# Antibody replacements against a bacterial ribonuclease P protein

The target is the protein component of bacterial ribonuclease P: MSEALKKTSRLLEKADYEHVFKKGLRHHGKYFLVIVCPNELETARVGVVVSRKVSPRAVVRNQIKRQIRESFRRKKNLLKGLDFVVVAKNAAAGIDRLTLRSSLESYWRKNSDNVY

The starting antibody, numbered sequentially along each chain, is: VH: EVQLQESGPSLVKPSQTLSLTCSVTGDSIEYFEWSWIRKFPGNKLEYMGYIEEKEVPYYHPSLKSRISITRDTSKNQHYLQLSSVTTEDTATYYCANRSLEYWGEGTLVTVSA VL: DIVLTQSPATLSVTPGDSVSLSCRASQSVQLYLHWYQQKSHESPRLLIKYRSMQDSGIPSRFSGSGSGTDFTLSINSVETEDFGMYFCQQTYSKPLTFGGGTKLEIK

In silico complex, binder last:
């Protein structure tokens, strides 16, 4: 089974990013800013923003992006109907994978499609 | 965990400028939007505005001529200034993030001669 | 400006009662309607986001419903800790606005 996040679960359009930034609720954290906005779909989607301010090295930025997408992929079935934009903060560079994953999972849990 | 605390005077005279500080811990204010809300004696809430990361601040239209929201990222604080106050500006003032996920404790400001 | 009208202004109930609080918008806000609780001497607390999504840690007795212009916050079996003010807020259009509030008080 592919571990890559499918295109149907990614925000691909500039307009979709802009909508989430304009209308979404922000959740602060040490390593990430996570913005969530309802969509009108049966799927969950994620957009990832890792600027050069986080790291000038593309390898580092791509590693962070991969960690975000993989974490999302594991939880996306609990997040149906939501669009997310995940913005990496400078502190996200240079920390270990387990810490990044733990941080991301707290955001998904906060917005999961659980009975509340 | 993000925490916010308001500070400033509790009494301001009419026609003066109300100045409040919001101290933020648990996150850096260089990211995201930081806002001010007030609650009047009738329990009416007003979203006063917010300051964005690198963009023009947003202000409620009724306050636009009198309000300034600024920040100092080195101190991790953001500020409210409201000029030419009247007794109608008596309220409890809260700082918060834009999405109102985190609120300060609030500070009552009375405008009285 | 989108005006949010909450009713009733005051709701007097006995613990154990189930209640519904209304928020009506002057124009459609789609699902961009949120509910806050404010108890005496406390800051407001987010209860429900996007019409019906409970915020983390909110008791299951709180639920939201509605759409467009008519929204309801329901509290199933009110507890003594629930008394206080309830506000709706819309984030569909600027300026961002709150309803006038409903005071939930002990009968």
């Amino acid at each position: 089974m592919s571990e890559a996040l499918k295109k149907t679960s990614r925000l691909l359009e500039k307009a979709d990013y802009e909508h989430v930034f304009k209308k979404g609720l922000r959740h602060h954290g040490k390593y990430f800013l996570v913005i969530v906005c309802p969509n009108e779909l049966e799927t969950a989607r994620v957009g990832v923003v890792v600027s050069r301010k986080v790291s000038p090295r593309a390898v580092v930025r791509n590693q962070i992006k991969r960690q975000i997408r993989e974490s999302f992929r594991r939880k996306k079935n609990l997040l149906k109907g939501l669009d997310f934009v995940v913005v990496a903060k400078n502190a996200a560079a240079g920390i270990d994978r387990l810490t990044l994953r733990s941080s991301l999972e707290s955001y998904w849990r906060k917005n999961s499609d659980n009975v509340y | 965990e993000v925490q916010l605390q308001e500070s400033g005077p509790s009494l301001v005279k009419p026609s003066q400028t109300l100045s409040l500080t919001c101290s933020v811990t648990g996150d850096s204010i260089e990211y995201f939007e930081w806002s001010w809300i007030r609650k009047f004696p009738g329990n009416k809430l007003e979203y006063m505005g917010y300051i964005e990361e690198k963009e023009v601040p947003y202000y409620h239209p009724s306050l636009k001529s009198r309000i300034s929201i600024t920040r100092d990222t080195s101190k991790n604080q953001h500020y409210l200034q409201l000029s030419s106050v009247t007794t109608e500006d008596t309220a409890t003032y809260y700082c918060a993030n834009r999405s109102l996920e985190y609120w300060g404790e609030g500070t009552l400001v009375t405008v009285s001669a | 400006d989108i005006v949010l009208t909450q009713s009733p202004a005051t709701l007097s109930v006995t613990p154990g009662d189930s209640v519904s609080l209304s928020c009506r918008a002057s124009q459609s806000v789609q699902l961009y309607l949120h509910w806050y609780q404010q108890k005496s001497h406390e800051s407001p607390r987010l209860l429900i986001k996007y019409r019906s999504m409970q915020d983390s840690g909110i008791p299951s007795r709180f639920s939201g419903s509605g759409s467009g212009t008519d929204f309801t916050l329901s509290i199933n079996s009110v507890e003594t800790e629930d008394f206080g003010m309830y506000f709706c807020q819309q984030t569909y259009s600027k300026p961002l606005t709150f309803g006038g509030g409903t005071k939930l008080e002990i009968k």

All structures and outcomes here are computed predictions, not measurements.

## VH D to A at position 27 and S to R at position 99

Problem. The template, meaning the best design so far, is initially the starting antibody. VH D27 forms a salt bridge with target K89, while VH S99 rests against target L25 and hydrogen-bonds to the R26 backbone. Do predictions make this candidate worth pursuing?

Solution. No, predicted binding is far worse, and no reliable pose emerges. Losing the salt bridge or crowding serine's place could each be responsible.

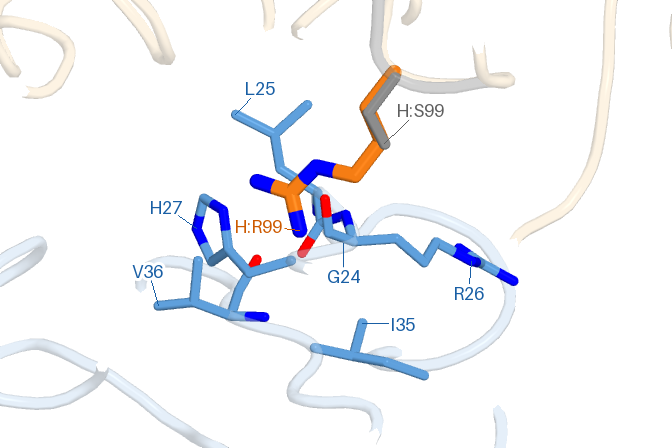
VH S to R at position 99, overlaid on the earlier pose near target L25 and R26, with the old side chain gray, the new orange and target residues blue. Dashes in these pictures mark polar contacts in a single prediction; some don't hold up in repeat predictions, and the text doesn't count them.

## VL S to D at position 93

Problem. VL S93 only grazes target K23. Is this replacement likely to hurt the interaction?

Solution. No, it is predicted to help, and the candidate becomes the template. Aspartate still only grazes K23, while VH F32 loses contact with target L33 and VH W34 with target H28. Attraction to the nearby lysine may explain the gain, though no salt bridge appears.

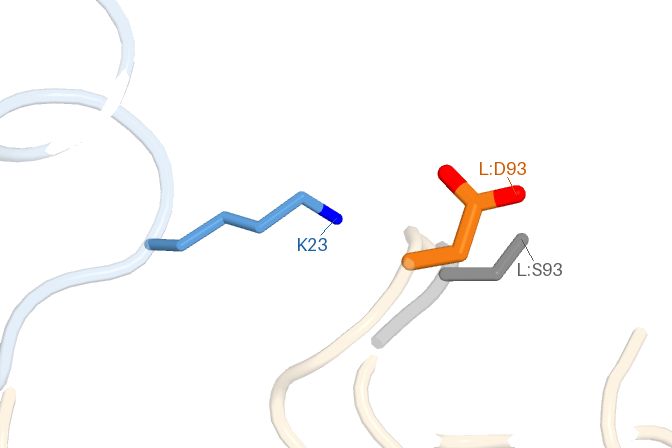
VL S to D at position 93, beside target K23.

## VH F to I at position 32 and R to L at position 98

Problem. VH F32 lies against target H28, and VH R98 against target R26 despite their like charges. Is this candidate predicted to improve on the template?

Solution. No, it is a large step backward, with no dependable pose. This pairing alone cannot show which replacement is responsible.

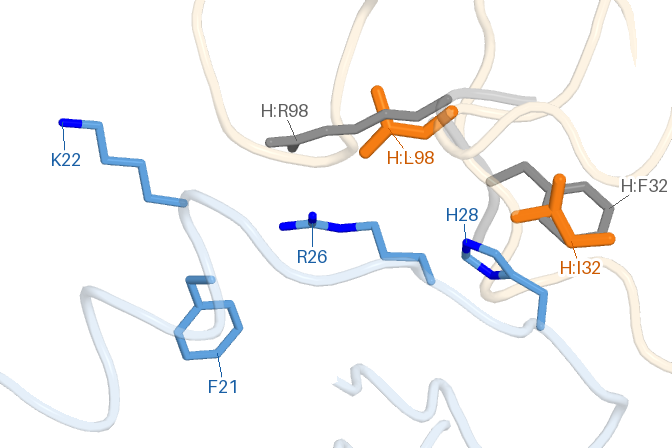
Both VH replacements, at positions 32 and 98, overlaid on the earlier pose near target R26 and H28.

## VH R to L at position 98

Problem. Now only VH R98, the neighbor of target R26, changes. Should we expect a downgrade?

Solution. Yes, a large predicted one. Leucine makes no lasting target contact. VH E101 trades its hydrogen bond to the target H28 backbone for one to H27, and VH Y31 and S99 also lose contacts. Arginine's support for the surrounding interface apparently outweighs any repulsion.

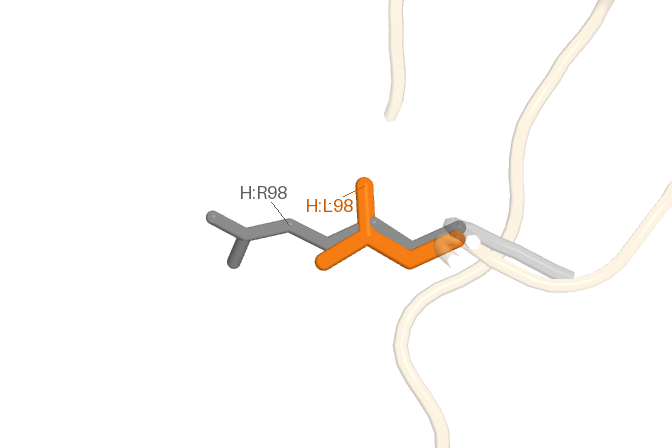
VH R to L at position 98, with the old binder overlaid on the new pose and no target residue close enough to draw.

## VH R to T at position 98

Problem. A small polar residue replaces VH R98 beside target R26. Is this candidate worth pursuing?

Solution. No, it is predicted to bind worse, though less severely than with leucine. Threonine also holds no steady contact, and the same surrounding contacts shift. Polarity alone seems unable to substitute for arginine's reach and charge.

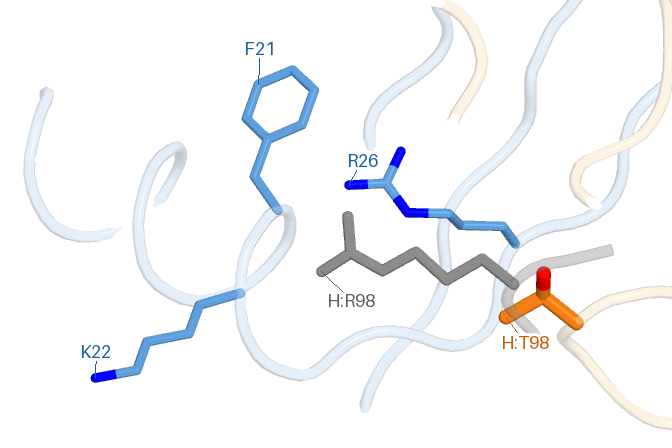
VH R to T at position 98, near target F21, K22 and R26.

## VH E to I at position 33 and S to Y at position 99

Problem. VH E33 forms a salt bridge with target R26. VH S99 touches target L25 and R26 and bonds to the latter's backbone. Are these replacements likely to hurt?

Solution. Yes, predicted binding is far worse, with no trustworthy pose. Isoleucine cannot pair with a charge and tyrosine may be too bulky, but their effects are not separated.

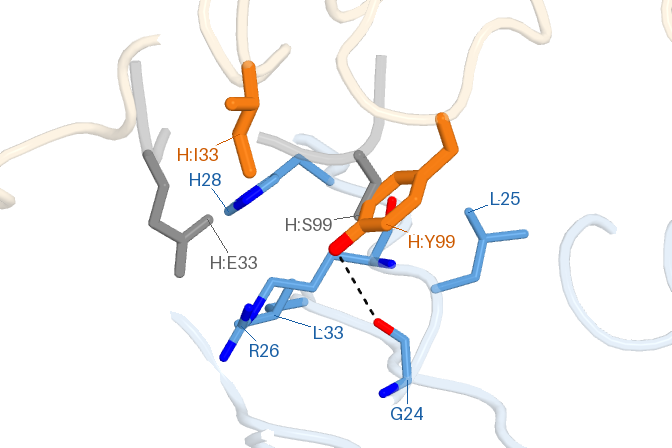
Both VH replacements, at positions 33 and 99, near target L25, R26 and H28.

## VH F to W at position 32 and VL T to A at position 91

Problem. VH F32 contacts target H28, and VL T91 brushes target K23. Is an improvement predicted?

Solution. No, the two designs are roughly equal, so the template stays. Both new residues keep those contacts, although VH Y31, S99 and E101 each lose one. The larger ring brings no evident benefit in this pairing.

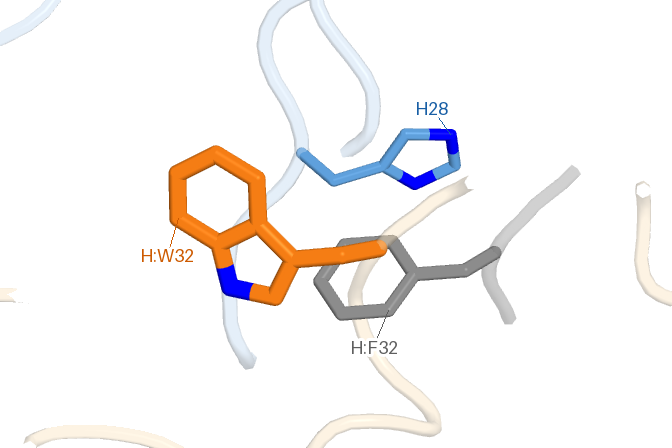
VH F to W at position 32, beside target H28.

## VH E to L at position 53 and K to F at position 54

Problem. VH E53 forms a salt bridge with target K53, while VH K54 has no stable contact. Should this candidate be considered a downgrade?

Solution. No, it is a predicted upgrade, and both replacements enter the template. Leucine just reaches target L33, and phenylalanine makes no lasting contact. VH E101 loses its salt bridge to target K110 but gains contacts with R26 and H28, including a hydrogen bond to H28. The benefit may be indirect, and neither replacement can take sole credit.

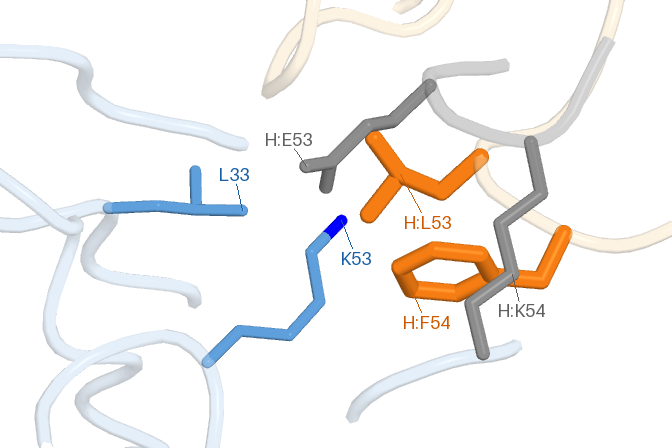
Both VH replacements, at positions 53 and 54, with target L33 and K53.

## VH S to T at position 99

Problem. VH S99 nestles against target L25 and R26, bonding to the R26 backbone. Is threonine worth pursuing?

Solution. No, predicted binding is far worse, and no reliable pose is found. Threonine keeps the hydroxyl and adds only a methyl group, suggesting a very tight fit. That would also agree with the arginine and tyrosine results.

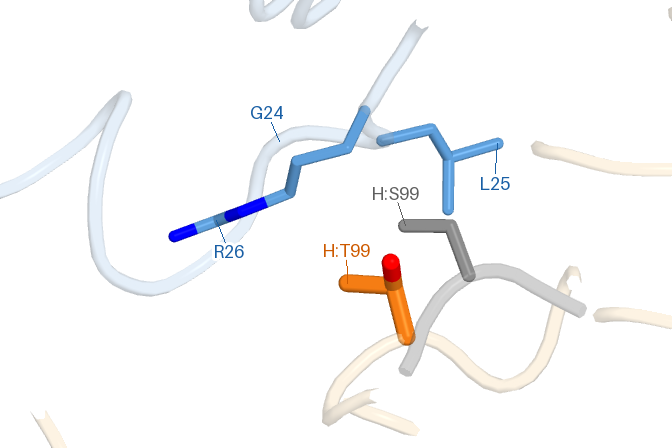
VH S to T at position 99, near target G24, L25 and R26.

## VH E to Q at position 101

Problem. VH E101 touches target R26, H27 and H28, hydrogen-bonding to both the backbone and side chain of H28. Is glutamine likely to hurt?

Solution. Yes, predicted binding is worse. Glutamine touches and bonds to H27 alone. VH Y102 gains contact with target H28, but VH Y31 loses its backbone bond there. Since the two side chains are similar in size, this basic patch probably favors the negative charge.

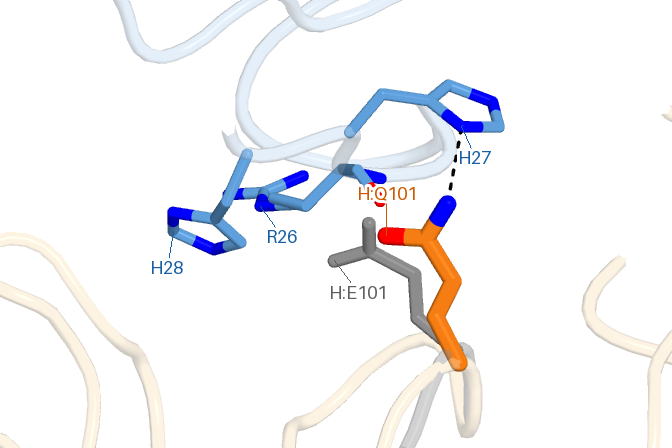
VH E to Q at position 101, near target R26, H27 and H28.

## VH E to Q at position 101 and VL L to M at position 31

Problem. VH E101 spans target R26 to H28, and VL L31 rests on target P38. Is this pair predicted to improve on the template?

Solution. No, it is a large step backward. Glutamine only skims R26 and H27, while methionine keeps the P38 contact. The drop exceeds that for glutamine alone, suggesting that flexible methionine adds a cost in this combination.

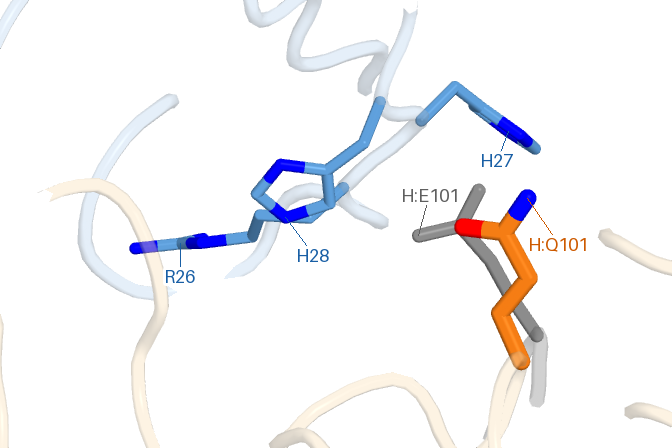
VH E to Q at position 101 in the paired candidate, near target R26, H27 and H28.

## VL T to Q at position 91

Problem. VL T91 makes only slight contact with target K23. Should we expect a downgrade?

Solution. Yes, a large predicted one. Glutamine gains a hydrogen bond to the K23 backbone, but VH E101 loses contact with target R26 and H27, and VH Y31 loses its bond to target H28. The longer side chain may shift the antibody, costing more than one bond repays.

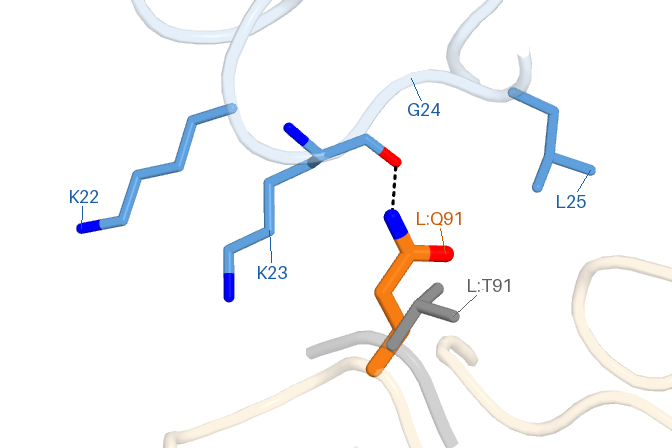
VL T to Q at position 91, near target K22, K23, G24 and L25.

## VH E to Q at position 101 and VL T to A at position 91

Problem. VH E101 engages target R26 to H28, while VL T91 grazes target K23. Is this combination worth pursuing?

Solution. No, it is predicted to bind worse. Glutamine now touches target L25 and bonds to the R26 backbone, and alanine still grazes K23. VH R98 loses a bond to the target K22 backbone. The outcome resembles glutamine alone, so the lost charge is the likelier cause.

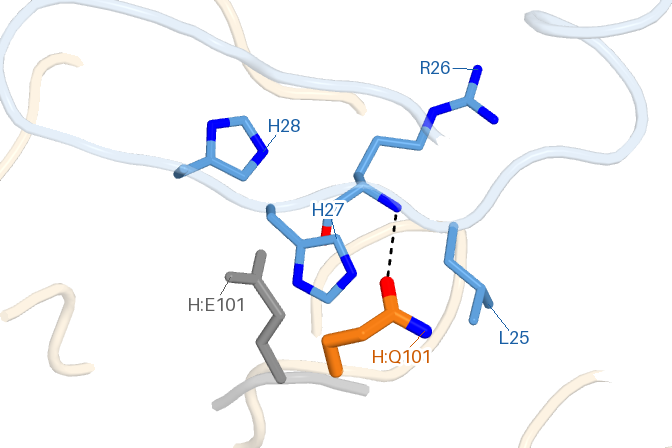
VH E to Q at position 101, near target L25, R26, H27 and H28.

## VL K to R at position 49

Problem. VL K49, a framework residue, touches target L25 and hydrogen-bonds to H27 and N111. Is arginine likely to hurt?

Solution. No, predicted binding stays about the same, and the template is retained. Arginine keeps those contacts, leans on H27 and bonds to the target K110 backbone. Either long, basic side chain seems adequate, and the extra contacts bring no clear gain.

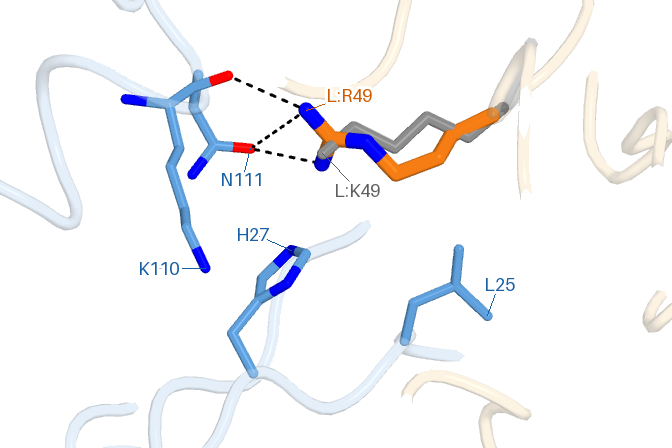
VL K to R at position 49, among target L25, H27, K110 and N111.

## VH F to L at position 32 and VL Y to W at position 50

Problem. VH F32 touches target H28. VL Y50 lies against target L25, V36, C37 and P38 and bonds to the backbones of K23, L25 and V36. Is an improvement predicted?

Solution. No, this is a step backward. Leucine keeps the H28 contact, but tryptophan loses C37 and all those hydrogen bonds, and VH E101 also loses contacts. The missing tyrosine hydroxyl is a plausible cause, though neither replacement is tested alone.

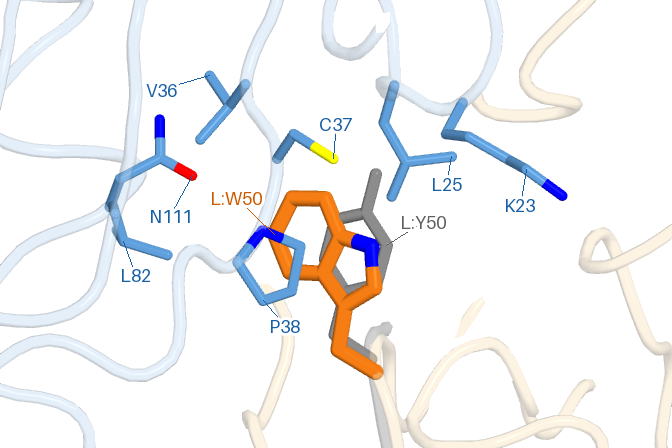
VL Y to W at position 50, near target L25, V36, C37 and P38.

## VH R to A at position 98 and VL S to T at position 52

Problem. VH R98 touches target R26 and bonds to the K22 backbone. VL S52 bonds to the target V115 backbone. Should this candidate be considered a downgrade?

Solution. Yes, predicted binding is far worse, with no dependable pose. Earlier results make the loss of arginine the main suspect, leaving threonine's effect unknown.

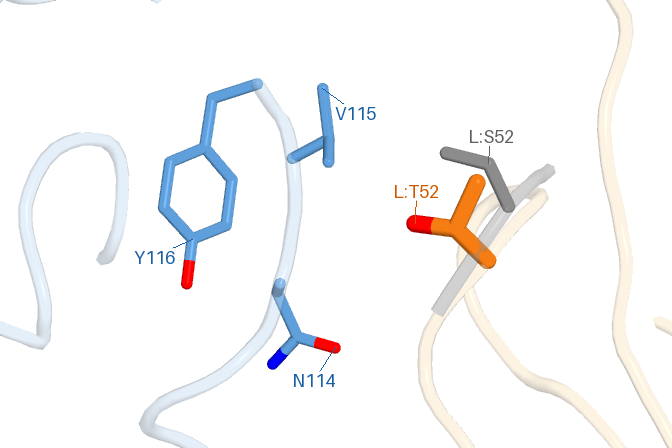
VL S to T at position 52, near target N114, V115 and Y116.

## VH F to V at position 32 and VL Q to R at position 54

Problem. VH F32 rests on target H28, and VL Q54 brushes target D113. Is this candidate worth pursuing?

Solution. Yes, it is predicted to bind better and becomes the template. Valine keeps the H28 contact, while arginine grazes target K110 and N114. VH S28 gains hydrogen bonds to target K30 and K89, although VH D27 loses its salt bridge and VH Y31 loses bonds to target H28 and N90. Smaller valine may let this loop resettle, but the two effects cannot be separated.

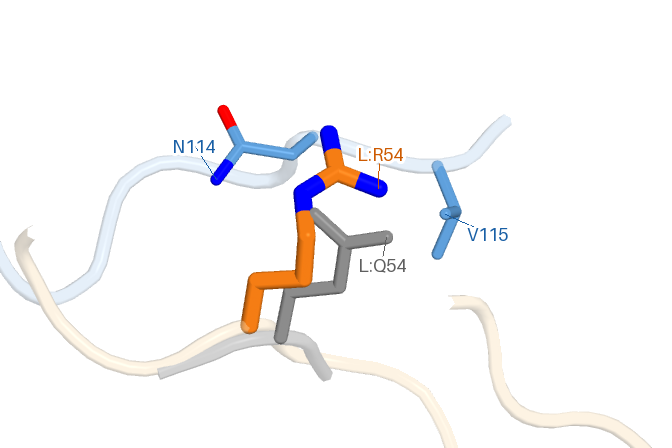
VL Q to R at position 54, near target N114 and V115.

## What the target wants from a binder

The last candidate is the best overall, with a confidently modelled interface and far better predicted binding than the start. It carries VH V32, L53 and F54, and VL R54 and D93.

Its sequences are: VH: EVQLQESGPSLVKPSQTLSLTCSVTGDSIEYVEWSWIRKFPGNKLEYMGYIELFEVPYYHPSLKSRISITRDTSKNQHYLQLSSVTTEDTATYYCANRSLEYWGEGTLVTVSA VL: DIVLTQSPATLSVTPGDSVSLSCRASQSVQLYLHWYQQKSHESPRLLIKYRSMRDSGIPSRFSGSGSGTDFTLSINSVETEDFGMYFCQQTYDKPLTFGGGTKLEIK

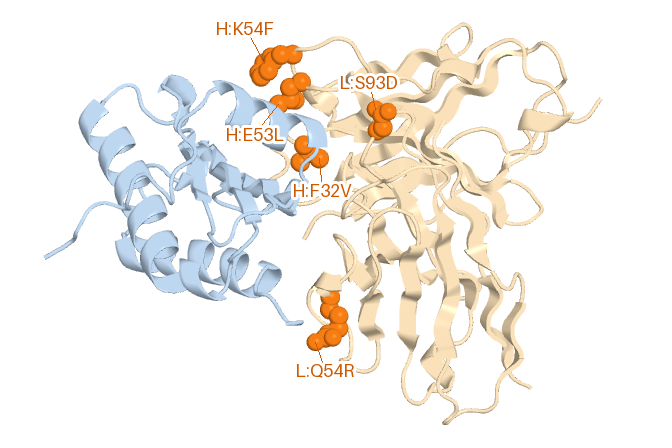
The final complex, with the target pale blue, the binder pale orange and side chains that differ from the start as orange spheres.

The predictions favor preserving the grip on the target strand from L25 to H28. That means long, basic arginine at VH 98, small serine at VH 99 and negatively charged glutamate at VH 101. With less direct evidence, they favor acidic VH E33 against target R26, tyrosine at VL 50 for its ring and backbone bonds, and leucine at VL 31 against target P38. Either lysine or arginine serves at VL 49.

The predicted gains involve more tolerant positions: aspartate at VL 93 near target K23, hydrophobic residues at VH 53 and 54 together, and compact valine at VH 32 paired with arginine at VL 54. The predictions argue against enlarging VH S99, neutralizing VH R98 or E101, or lengthening VL T91 to glutamine, even for an extra hydrogen bond.